# Nanobody mutations against an Acidobacteriaceae inorganic diphosphatase

The starting design was a nanobody (VHH) modelled against inorganic diphosphatase from Acidobacteriaceae. All structures and binding effects described here were computed, not measured.

Target: MKSLTDPTKLKPINKKDDLLQVIIETPAGSRNKFAYDPDQGIFALKKVLPAGMVFPYDFGFLPQTIAPDGDPLDVLLLMDEPAFPGCAVHARLIGVIEGEQLDGKKKIRNDRCRCCRSQSHVR

Starting design: QVQLVESGGGLVQAGGSLRLSCAASGIPFILNIMAWYRQDPGKQRALVARIDSPGSTYYDDSVKGRFTISRDNAKNTVHLQMNSLKPEDTAVYYCNAFNFIRDIEYWGQGTQVTVSS

Numbering is sequential along each chain, and residues are the binder's unless labelled as the target's. In CDR1, P28 lay on target G99, I30 and L31 on target I97, and I33 on target M53. CDR2 covered the target loop spanning P50 to Y57. In CDR3, F98 rested on target L49 and P50, and F100 on target F55, P56 and L76, while R102 and D103 formed salt bridges.

## S56->F

S56->F made predicted binding weaker. This CDR2 serine had no stable contact, and the variant could not be placed confidently, so the contacts offered no explanation.

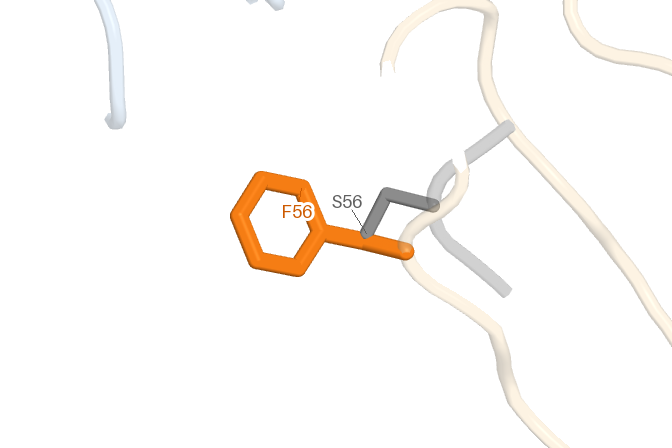
S56->F, with the old side chain gray and the new one orange; target residues, blue in these close-ups, are too distant to appear here. In every panel, a dashed line is a polar contact in that particular model; the text goes by what most predictions agree on, which may be fewer bonds.

## L31->Y/R50->Y

When L31->Y/R50->Y was introduced, predicted binding was greatly weakened. L31 had touched target I97, and R50 in CDR2 target P50 and M53. The rigid rings may have fitted poorly, but no reliable pose emerged and neither mutation could be singled out.

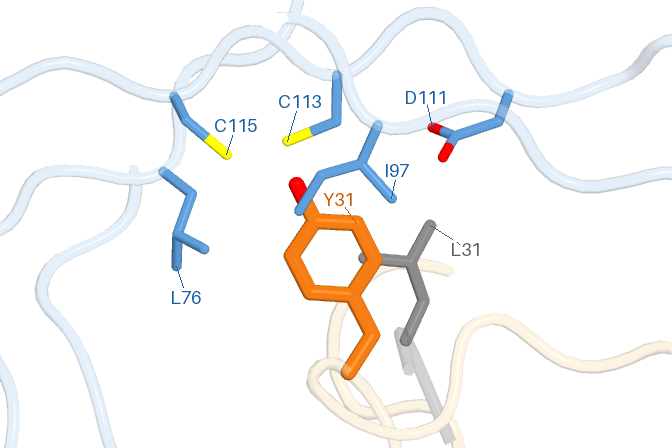
L31->Y with target L76, I97, D111, C113 and C115.

## P28->I/R102->Q

With P28->I/R102->Q, binding was expected to improve, and this variant became the working design. I28 kept the proline's contact with target G99. R102 had formed salt bridges with target D74 and D111, but also sat near the positive target R109. Q102 only grazed target Q101, and Y106 lost a hydrogen bond to that residue. Relief of charge repulsion may have helped, though the two mutations were not tested separately.

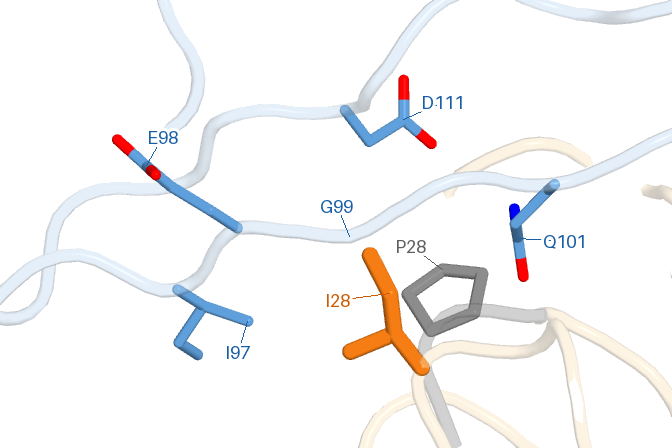
P28->I with target I97, E98, G99, Q101 and D111.

## S56->F on the P28->I/R102->Q background

Relative to the working design, S56->F made the modelled interaction much weaker. Neither side chain held a stable contact, and Y106 regained its hydrogen bond to target Q101, leaving the loss unexplained.

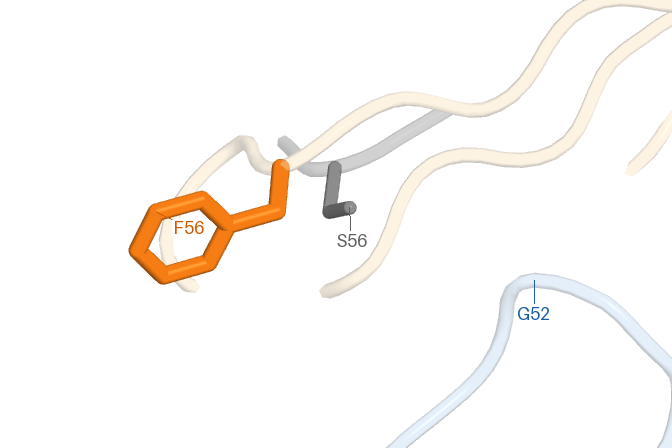
S56->F with target G52.

## N32->P/Y106->R

Edited by N32->P/Y106->R, the binder was predicted to bind far less strongly. N32 in CDR1 had no lasting contact, while Y106 in CDR3 had hydrogen-bonded to the backbone of target L102. Proline may have strained the loop, or arginine disrupted that bond, but the variant had no dependable pose.

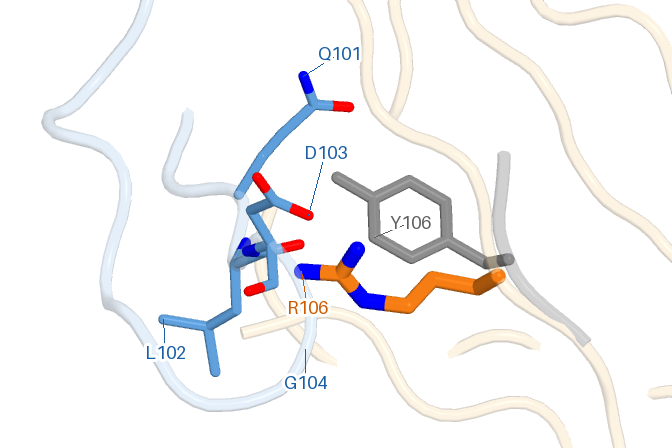
Y106->R, laid onto the earlier design's pose, with target Q101, L102, D103 and G104.

## D103->F

The sequence containing D103->F bound more tightly in the prediction and became the working design. The aspartate had formed a salt bridge with target K33 and touched target K47. Phenylalanine lay against both lysines and also reached target V48 and L49. Lysines have long nonpolar stems, and covering these and the neighbouring hydrophobic residues probably outweighed the lost ion pair. Elsewhere, Y106 gained a hydrogen bond to target Q101, and R50 left target M53.

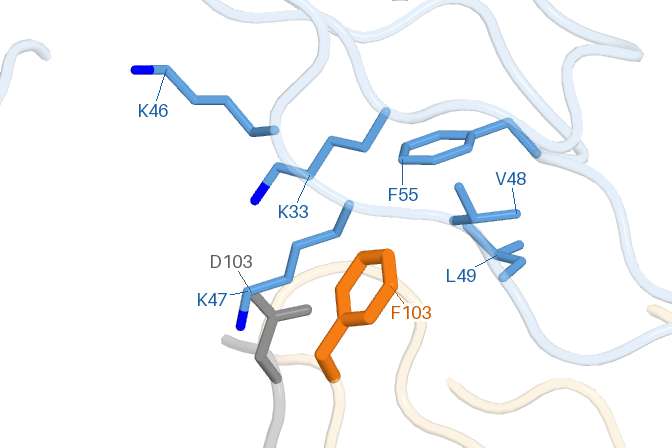
D103->F with target K33, K46, K47, V48, L49 and F55.

## P54->Y

P54->Y made computed binding much weaker. This CDR2 proline had nestled against target P56 and Y57. The variant could not be positioned with confidence, perhaps because the site needed proline's compact ring or its hold on the loop's shape.

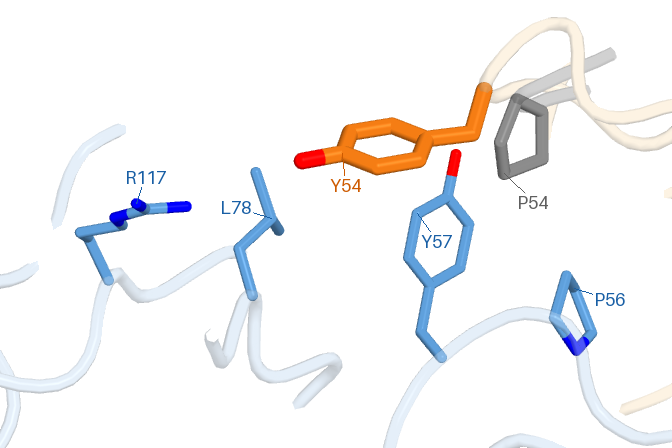
P54->Y with target P56, Y57, L78 and R117.

## D52->S/F98->N

When D52->S/F98->N was introduced, modelled binding fell sharply and the pose became uncertain. D52 in CDR2 had touched target P56, and F98 had covered target L49, P50 and M53. A small amide would suit that nonpolar patch poorly, although D52->S may also have contributed.

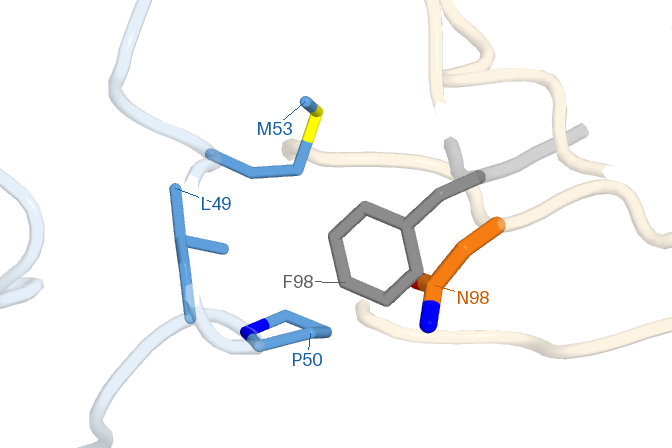
F98->N with target L49, P50 and M53.

## F100->N

With F100->N, binding was expected to be severely compromised. The ring had sat against target F55, P56 and L76, and no convincing pose was found without it. Asparagine was probably too small and polar for this hydrophobic site.

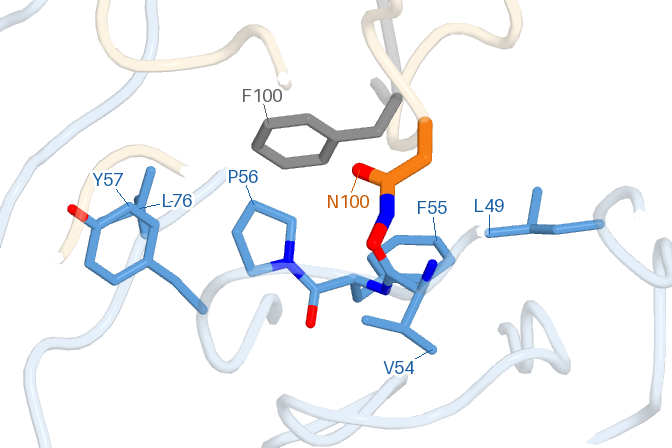
F100->N with target L49, V54, F55, P56, Y57 and L76.

## I33->R

Relative to the working design, I33->R made the predicted interaction far weaker. Arginine still touched target M53, but hydrogen bonds from S53 to target Y57 and from Q102 to target D111 disappeared, as did Y58's contact with target G52. A long, charged side chain at this nonpolar spot may have unsettled the surrounding interface.

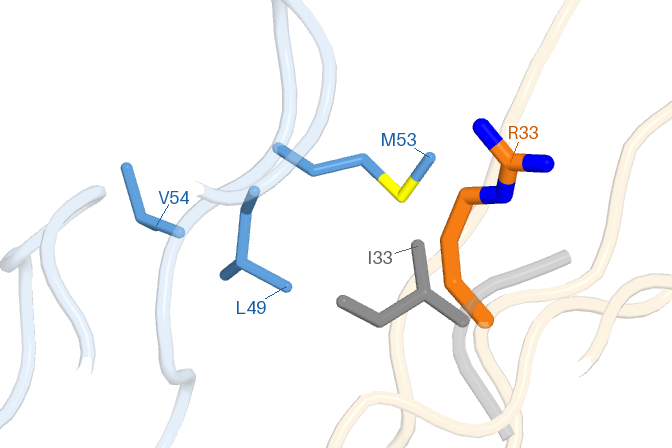
I33->R with target L49, M53 and V54.

## L31->M

Edited by L31->M, the binder was predicted to bind about as strongly, so L31 was kept. Methionine, also hydrophobic and flexible, stayed on target I97 and reached target C113. Other changes seemed to cancel out: Q102 traded target D111 for target I108, R50 regained target M53, and Y58 left target G52.

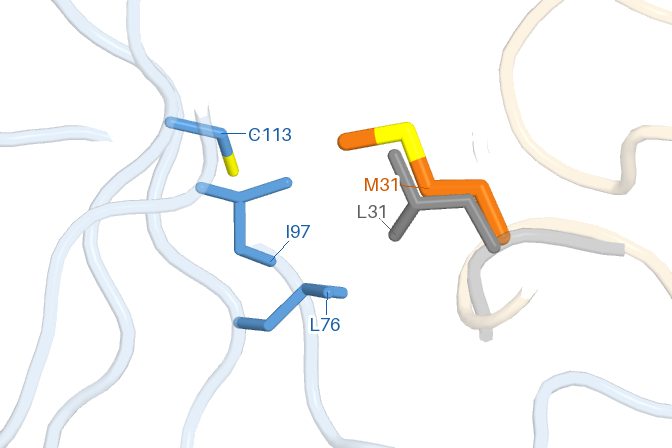
L31->M with target L76, I97 and C113.

## L31->W

The sequence containing L31->W bound far more loosely in the model. Like methionine, tryptophan touched target I97 and C113, and some contacts appeared elsewhere. However, F100 lost target L76, and the hydrogen bonds from S53 to target Y57 and Q102 to target D111 broke. The bulky ring may have propped the surfaces apart.

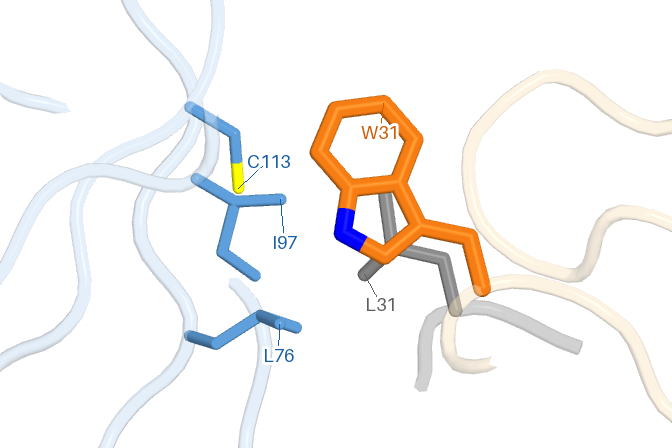
L31->W with target L76, I97 and C113.

## N32->T

N32->T made predicted binding weaker. Asparagine had brushed target Q101, whereas the short, branched threonine kept no stable contact, probably for lack of reach. Q102 also lost target D111 and Y58 lost target G52, though R50 regained target M53.

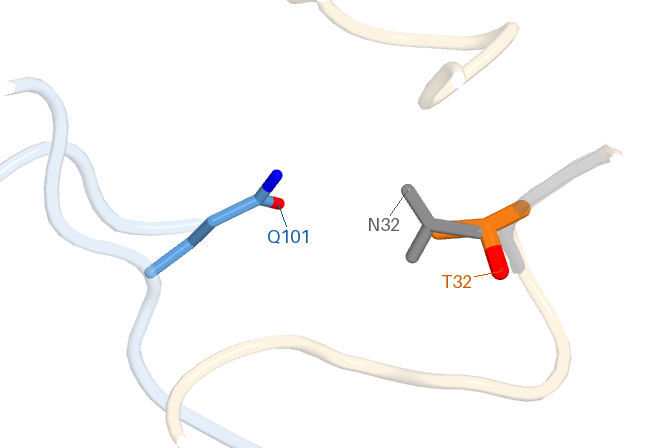
N32->T with target Q101.

## F100->L

When F100->L was introduced, computed binding was weakened, though less than with asparagine. Leucine kept target F55 and P56 and added target L49 and F59, but missed target L76. F103 shifted from target V48 to target F55, and N99 lost a hydrogen bond to target Q101. Hydrophobicity apparently met only part of the need, with the larger, flat ring fitting better.

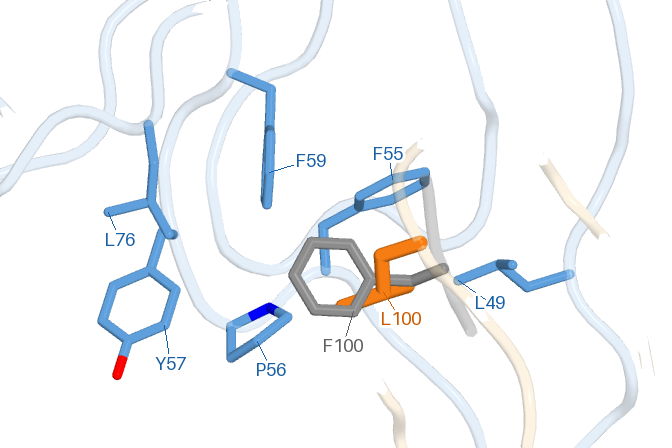
F100->L with target L49, F55, P56, Y57, F59 and L76.

## I27->D

With I27->D, binding was expected to suffer. This CDR1 isoleucine had only skimmed target Q101, and aspartate held no contact. Hydrogen bonds from S53 to target Y57 and N99 to target Q101 were lost, along with R50's packing on target G52, suggesting an indirect effect through loop shape.

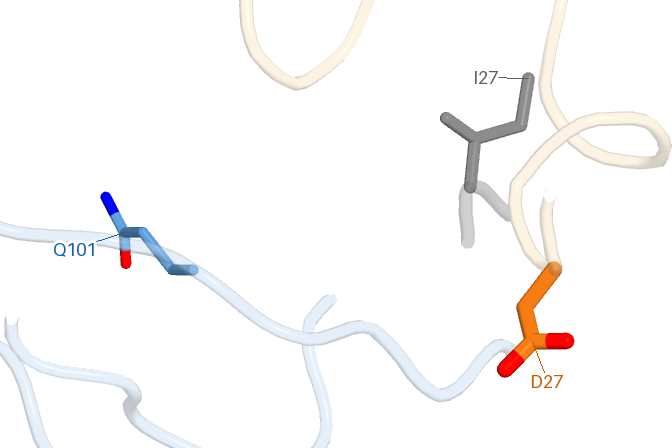
I27->D with target Q101.

## N32->Y

Relative to the working design, N32->Y made the predicted interaction stronger, and it was carried forward. Where asparagine had brushed target Q101, tyrosine both packed against it and formed a hydrogen bond. Framework L47 replaced R50 in packing against target G52. Tyrosine's reach and surface apparently outweighed the lost hydrogen bonds from N99 to target Q101 and Q102 to target D111.

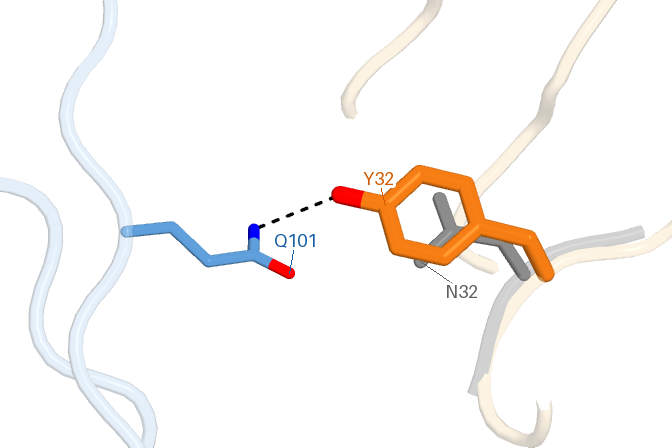
N32->Y with target Q101.

## The resulting design

The best design carried P28->I/N32->Y/R102->Q/D103->F. It was predicted to bind far better than the starting design, with moderate confidence in the modelled interface.

Final design: QVQLVESGGGLVQAGGSLRLSCAASGIIFILYIMAWYRQDPGKQRALVARIDSPGSTYYDDSVKGRFTISRDNAKNTVHLQMNSLKPEDTAVYYCNAFNFIQFIEYWGQGTQVTVSS

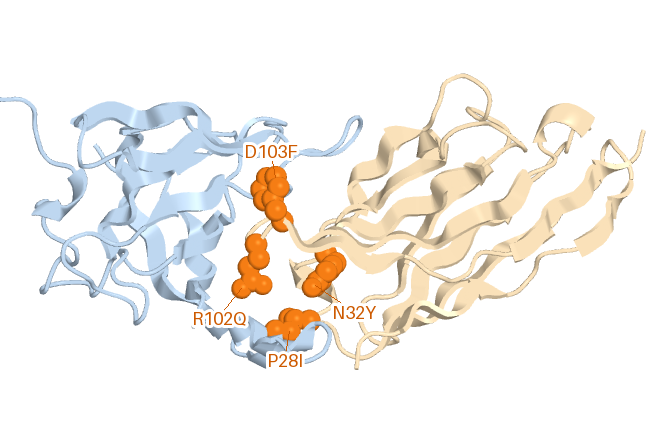
The final complex, with the target pale blue, the binder pale orange and the mutated side chains as orange spheres.

## What the target wanted

The predictions favored a largely hydrophobic CDR3: F98 on target L49, P50 and M53, F100 on target F55, P56 and L76, and F103 across target K33 and K47 to L49. I101 added a backbone hydrogen bond to target K33. The starting salt bridges were dispensable, and neutral Q102 was favored together with I28.

In CDR1, the models preferred leucine or methionine at 31 against target I97, tyrosine at 32 to engage target Q101, and nonpolar I33 on target M53. In CDR2, they favored compact P54 against target P56 and Y57.

The predictions argued against bulky rings at 31, 54 and 56, aspartate at 27, threonine at 32, arginine at 33, and smaller or polar side chains at 100.